Side-chain replacements in an antibody against a Paraburkholderia adhesin

A loop phenylalanine, with an asparagine and an aspartate just after it, is the landmark of this site on a surface-adhesin E family protein from Paraburkholderia. Both chains of the starting antibody Fv reach its ring.

Target: MFRKIGLAAALLGSLAIAHASNWQLIATPNSGDIEIDLSSVSRSGSLVKIWLRRVYPNGFNDGSFAKPVSIRQVRWIIDCQRRSVAQGEIVLYDMQHEILFQTRGAPNDFEDVTPDSTGEAIADRLCKQ

Starting Fv: VH: EVQLVESGGGLVQPGGSLRLSCAASGYTFTNYAINWVRQAPGKGLEWVGWINILLGLITYAADFKRRFTFSLDTSKSTAYLQMNSLRAEDTAVYYCAKIYYPLFDFSYAMGVWGQGTLVTVSS VL: DIQMTQSPSSLSASVGDRVTITCSASQDIDIQLNWYQQKPGKAPKVLIYFADELASGVPSRFSGSGSGTDFTLTISSLQPEDFATYYCQQFNSEYWTFGQGTKVEIK

A model of the two together, with the target as the first chain:
Amino acid sequence: MFRKIGLAAALLGSLAIAHASNWQLIATPNSGDIEIDLSSVSRSGSLVKIWLRRVYPNGFNDGSFAKPVSIRQVRWIIDCQRRSVAQGEIVLYDMQHEILFQTRGAPNDFEDVTPDSTGEAIADRLCKQ
Amino acid sequence: EVQLVESGGGLVQPGGSLRLSCAASGYTFTNYAINWVRQAPGKGLEWVGWINILLGLITYAADFKRRFTFSLDTSKSTAYLQMNSLRAEDTAVYYCAKIYYPLFDFSYAMGVWGQGTLVTVSS
Amino acid sequence: DIQMTQSPSSLSASVGDRVTITCSASQDIDIQLNWYQQKPGKAPKVLIYFADELASGVPSRFSGSGSGTDFTLTISSLQPEDFATYYCQQFNSEYWTFGQGTKVEIK
């Protein structure tokens, strides 16, 4: 009986723990807003991990997918000492906010942050704590 | 310094095959798409297609998908364009090009280009 | 495929002139358009992405505008190094296409 009650409580607890994300605007290029989910930040040594997203209000249509992309969401892994970024999981959402595409990315493939880029601005904000 | 260097161009007869190479350096090869673009003598640019391992996307322009194949050797940071059943109209300079922005952005602008390699299809 | 038509095919201009090049898409491509410059014997160079965003290191005399089907590249004051061929390129569909090019020549 406790295992069944514990499973039900865990499911209700999971729904409560699945709290709404905390998306904050960080850049407004003409092609769409760039946001970070501040509730998703995790830190380990020199690494900072966070969800970022690019929002396409009118949909991005590249033809490789059956529907336009409304959101490209990516898990960034930032090495703050080396000032480099790897991409973890990548999620694409359609205009109805359903997952259109998802992949594991390349979480060990770091590349230097481009100077004077939006990516540098994001890394600078996250690395200064 | 980010660089792309094409090689493998040359003279080939109609119906022949040729493999072009695009050697990349100065960036993490698997994090960007490689595009192939060609230009016939005195003509405009024509997109051949692209490959992106990270996103799992490969697209050939419709005119090429039966005769041209993209592949990669990630250990050598090199992309390949295999061209089969070559025709006179395939005579062109062939460029490889890397996208301009990091993997986060969908702009797909081709920001870094190689010098090109000439393919001549003639009997 | 989405056809991209540039106008004019060529033009002659003097240093200091304002130059305008147009690009028309056969269907709505939103802002999914890039502009390139190519000099003879050289690879193309990106100028503008997403219709109006200036690429890094590109002089501010270059500007882009437009959405939907009609797009414009403007050079506000033509310089000697701007004599080149200019291409628009759409990335709205599965098959990306270039315009036929606009050659800007010295008058």

Every structure and outcome here comes from computational prediction, and none is measured. Numbering runs sequentially along each chain. Antibody residues are marked heavy or light, and unmarked ones, like that phenylalanine, F60, belong to the target. Each variant is compared with the reference, the best design so far.

Heavy Y32K replaces a CDR-H1 tyrosine that lies against E111 and hydrogen bonds to it. Predicted affinity holds steady, so the reference stays. The lysine makes a salt bridge with E111, perhaps a fair exchange for the ring's contacts.

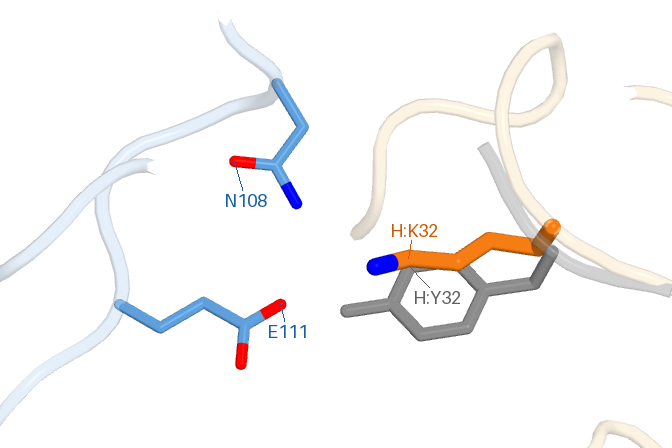
Heavy Y32K near target N108 and E111, with the old side chain gray, the new one orange and the target's residues blue. In every panel, a dashed line is a polar contact in that particular model; the text follows the consensus of the predictions, so the two can differ.

Heavy L55Y + light D52N changes a CDR-H2 leucine touching I90 and a CDR-L2 aspartate hydrogen bonded to N30. The pair comes out ahead in the prediction and becomes the reference. The tyrosine meets F65, L92 and F101, a hydrophobic patch well suited to an aromatic ring, while the asparagine keeps the bond to N30. The new packing is a plausible cause, but neither replacement is tested alone.

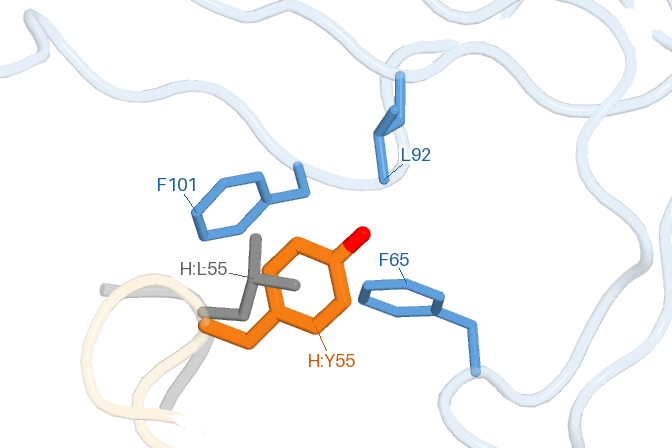
Heavy L55Y with target F65, L92 and F101.

Heavy Y55I puts a branched aliphatic side chain where that ring meets the patch. Predicted affinity falls. Isoleucine still reaches F65 and F101 but misses L92, suggesting that a greasy side chain also needs reach here.

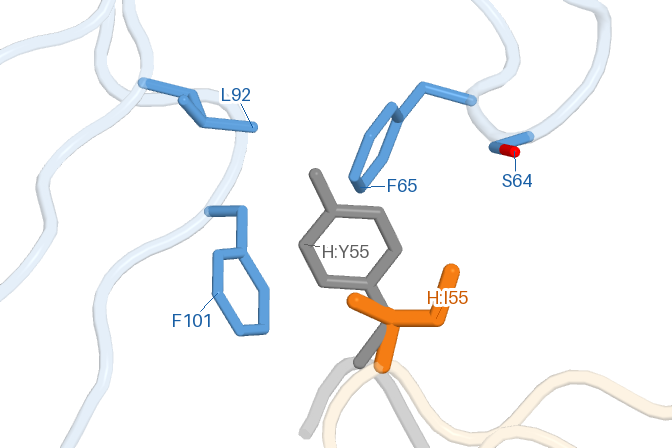
Heavy Y55I beside target S64, F65, L92 and F101.

Light N52H swaps the asparagine bonded to N30 for histidine. This is predicted to be damaging. The imidazole only grazes N30 and the hydrogen bond is gone, probably because a ring cannot place its polar atoms where the smaller side chain does.

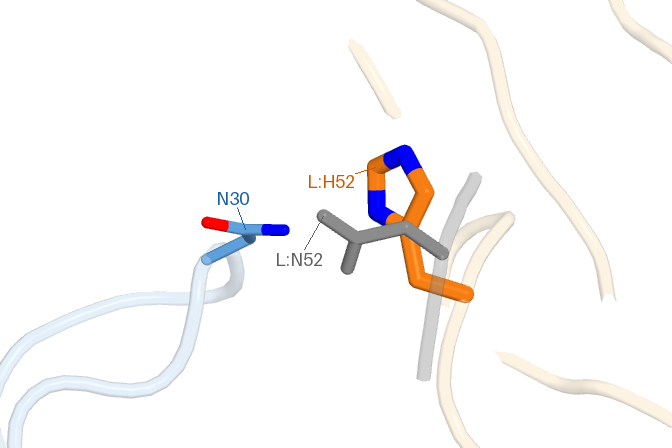
Light N52H and target N30.

Light F50Y adds a hydroxyl to a CDR-L2 ring resting against N30, S31 and F60. It comes out behind in the prediction. Tyrosine keeps S31, F60 and the hydrogen bond from its own backbone to N30, but loses the packing against N30. The hydroxyl finds no target partner and may be costly to accommodate, though the contacts change little.

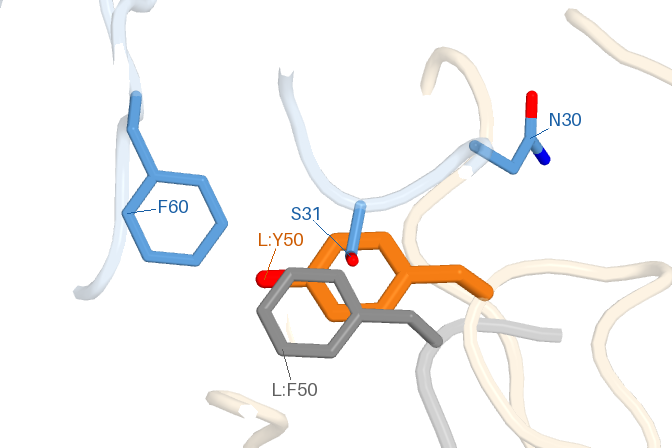
Light F50Y among target N30, S31 and F60.

Light E94P alters a CDR-L3 glutamate that just brushes D62 and G63. The replacement is predicted to be tolerated and is not carried forward. Proline settles against G63, and this peripheral position apparently contributes little either way.

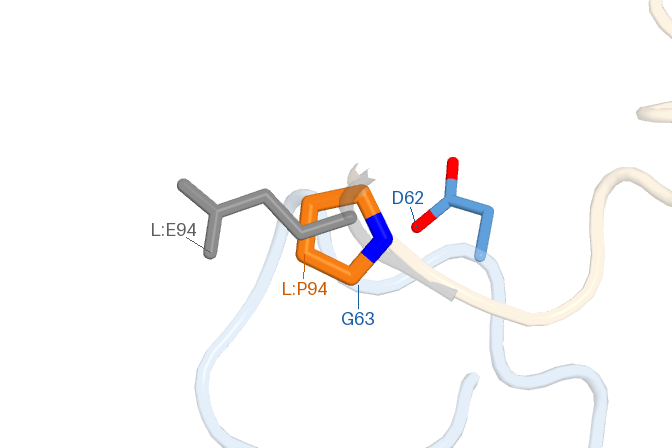
Light E94P next to target D62 and G63.

Light F91W enlarges a CDR-L3 ring in contact with F60. Predicted affinity is about level, and phenylalanine stays. Tryptophan touches both F60 and D62, but heavy Y108 loses its contact with F60, so gains and losses may cancel.

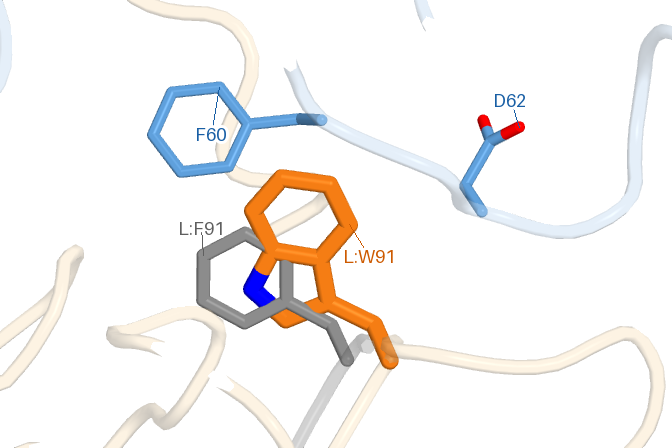
Light F91W with target F60 and D62.

Heavy Y108R + light S56R replaces a CDR-H3 tyrosine that lies against F60 and hydrogen bonds to D62, along with a serine at the fringe of T114. Together they are predicted to be tolerated, leaving the reference unchanged. Heavy R108 forms a salt bridge with D62 but gives up F60, and light R56 leans on T114. Charge pairing may offset the lost ring, although the individual effects are unknown.

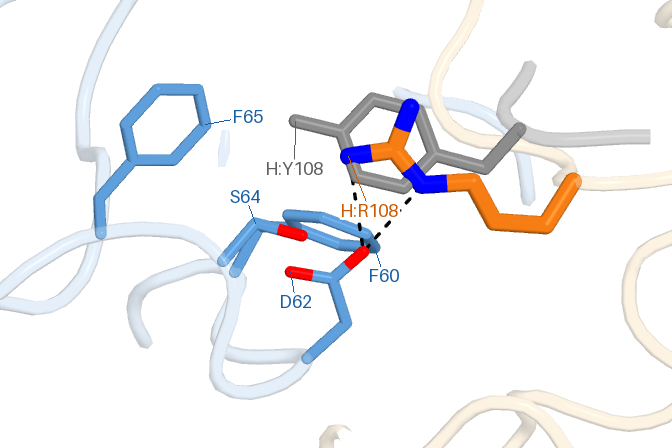
Heavy Y108R near target F60, D62, S64 and F65.

Heavy Y55E + heavy D105E changes the tyrosine on the hydrophobic patch and lengthens a CDR-H3 aspartate that forms a salt bridge with R54. Predicted affinity falls sharply. Heavy E55 retains only F101, and heavy E105 has no consistent partner despite keeping its charge. A carboxylate among hydrophobic residues and a broken salt bridge could each hurt, and this variant cannot separate them.

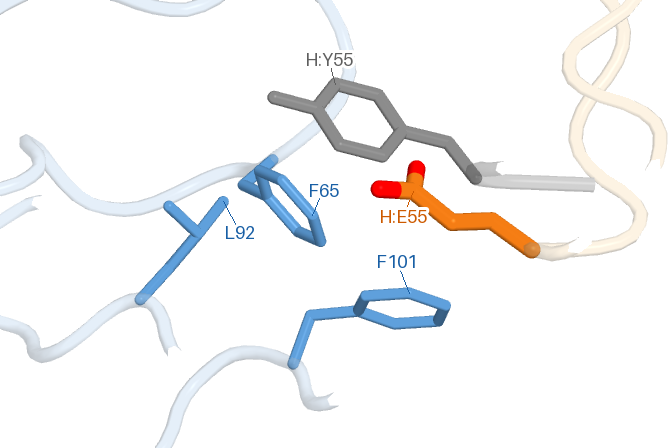
Heavy Y55E facing target F65, L92 and F101.

Light Q32N shortens a CDR-L1 glutamine that lies along F60 and N61 and hydrogen bonds to the N61 backbone. It comes out far behind in the prediction. Asparagine touches F60 alone. The amide is the same, but with one methylene fewer it presumably cannot reach its backbone partner.

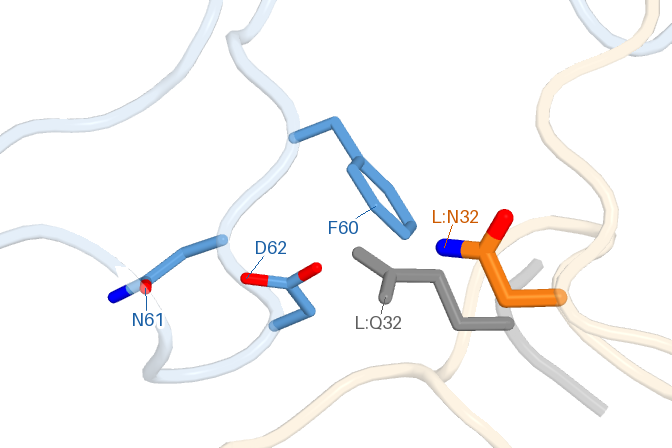
Light Q32N beside target F60, N61 and D62.

Light F50I removes the aromatic ring from its place against N30, S31 and F60. The prediction finds this damaging. Isoleucine loses all those contacts and merely skims R54, and light N52 loses its bond to N30 as well. Taken with the tyrosine result, this suggests a spot that fits a flat, unsubstituted ring.

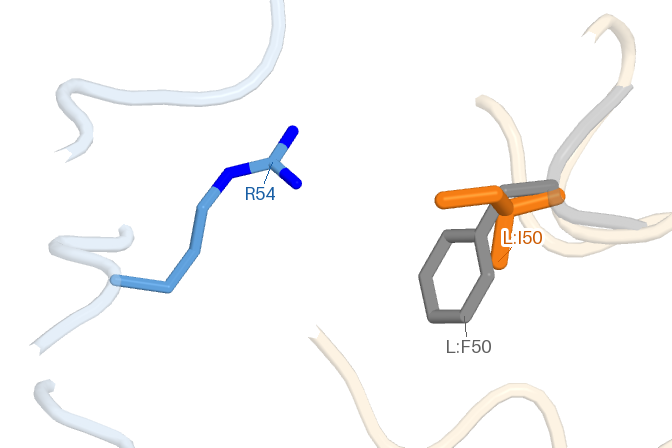
Light F50I and target R54.

Heavy Y55G strips away the side chain that covers F65, L92 and F101. Predicted affinity falls steeply. The modelled complex is too uncertain for contacts to be read, but losing the ring's packing and loosening the loop are both plausible causes.

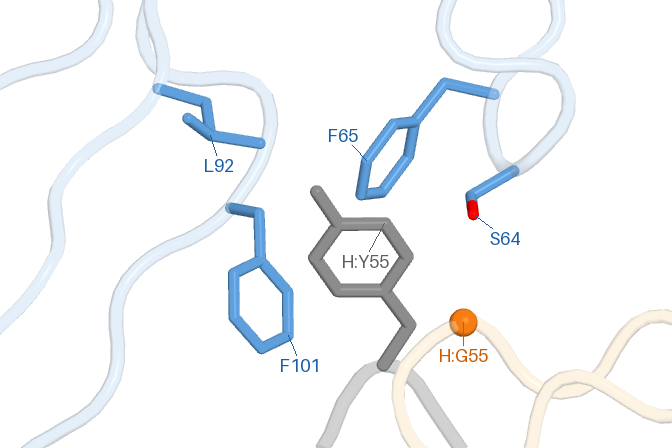
Heavy Y55G with target S64, F65, L92 and F101.

Heavy L54M changes the neighboring leucine, which touches F101 in the reference. Methionine is predicted to be tolerated, and is not kept. It extends to I90 and T103 as well as F101, so the wider contact may only repay the cost of ordering a more flexible chain.

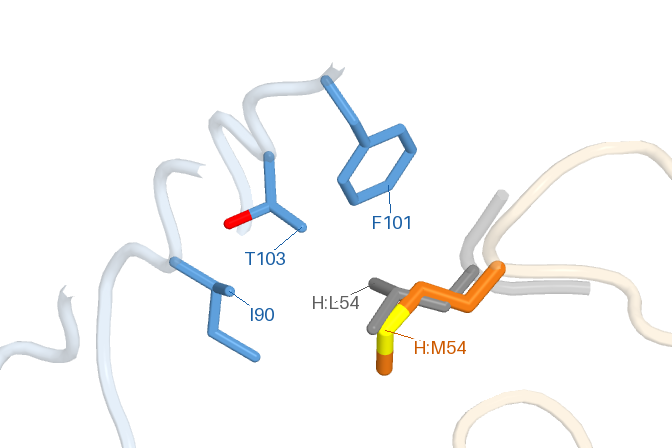
Heavy L54M among target I90, F101 and T103.

Light N92D puts a charge on a CDR-L3 residue whose backbone hydrogen bonds to N61. Here predicted affinity falls. That bond survives, so the residue's own contacts do not explain the result. Repulsion from nearby D62 is one possibility.

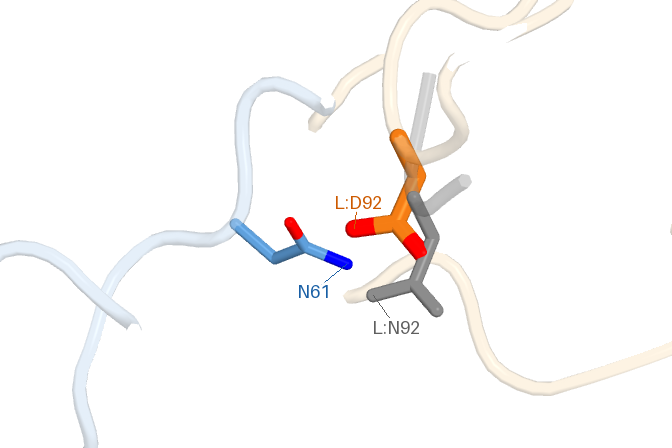
Light N92D at target N61.

Heavy L103A trims a CDR-H3 leucine lying against W76 and V85. It is predicted to be advantageous and becomes the reference. Alanine has only glancing contact with those residues and the stretch from E111 to V113. Its neighbor heavy F104, however, gains I78 and V85 while losing R54, and heavy N31 gains a hydrogen bond to N108. Less bulk may let the loop seat itself better.

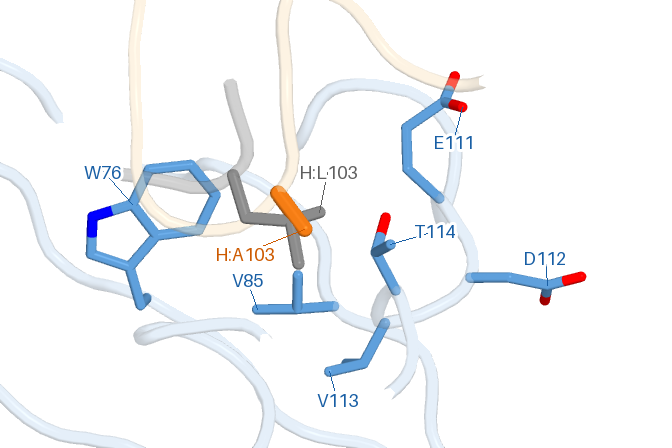
Heavy L103A near target W76, V85, E111, D112, V113 and T114.

Heavy D105N neutralizes the aspartate, which now hydrogen bonds to S31 besides pairing with R54. Predicted affinity is essentially unchanged, and aspartate stays. Asparagine hydrogen bonds to both partners, suggesting that a short polar side chain can serve without the charge.

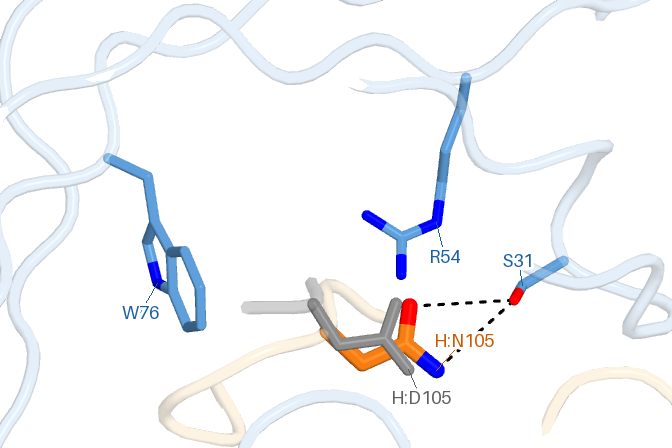
Heavy D105N with target S31, R54 and W76.

Heavy Y32I replaces the CDR-H1 tyrosine, which in this reference rests against N108 and no longer bonds to E111. Predicted affinity rises, and the variant becomes the reference. Isoleucine makes no lasting contact with the target, so the benefit is probably indirect. Heavy L54 picks up I90 and heavy Y55 gains a hydrogen bond to D62, while heavy F104 gives up I78 and V85. As the lysine variant also suggests, the ring seems dispensable here.

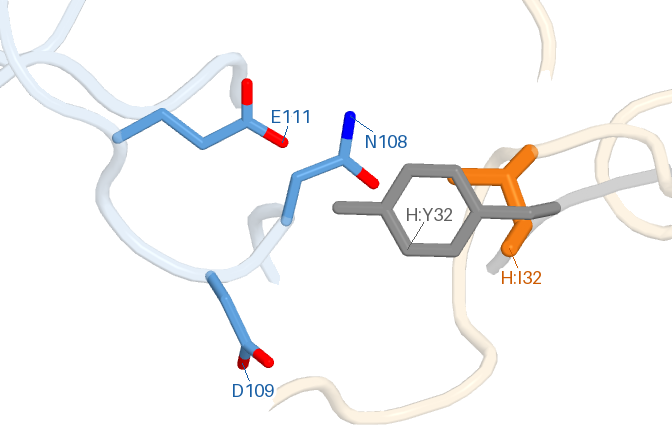
Heavy Y32I near target N108, D109 and E111.

The best design overall is therefore heavy Y32I + heavy L55Y + heavy L103A + light D52N. It comes out far ahead of the start in the prediction, with a confidently modelled interface.

Final Fv: VH: EVQLVESGGGLVQPGGSLRLSCAASGYTFTNIAINWVRQAPGKGLEWVGWINILYGLITYAADFKRRFTFSLDTSKSTAYLQMNSLRAEDTAVYYCAKIYYPAFDFSYAMGVWGQGTLVTVSS VL: DIQMTQSPSSLSASVGDRVTITCSASQDIDIQLNWYQQKPGKAPKVLIYFANELASGVPSRFSGSGSGTDFTLTISSLQPEDFATYYCQQFNSEYWTFGQGTKVEIK

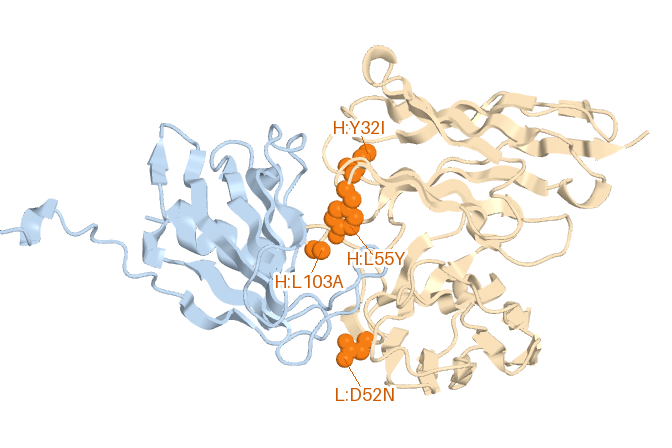
The final complex, with the target pale blue, the antibody pale orange and the side chains that differ from the start as orange spheres.

For this target, the predictions favor aromatic rings on the hydrophobic surfaces: tyrosine at heavy 55 over F65, L92 and F101, and phenylalanine at light 50 against N30, S31 and F60. Heavy F104 sits against I34, L52, R54 and W76 in the final model, though it is never varied. Around these, they favor polar side chains of the proper length: glutamine at light 32 for the N61 backbone, asparagine at light 52 for N30, and aspartate or asparagine at heavy 105 for R54. Alanine at heavy 103 and isoleucine at heavy 32 are preferred despite touching little or nothing, while heavy 54, light 91 and light 94 each accept the alternative tried.

The predictions argue against shrinking heavy 55 or light 32, tyrosine or isoleucine at light 50, histidine at light 52, aspartate at light 92, and glutamates at heavy 55 and 105 together. Neither variant that brings a positive charge to E111 or D62 improves predicted affinity, so fit and reach look like better guides here than extra salt bridges.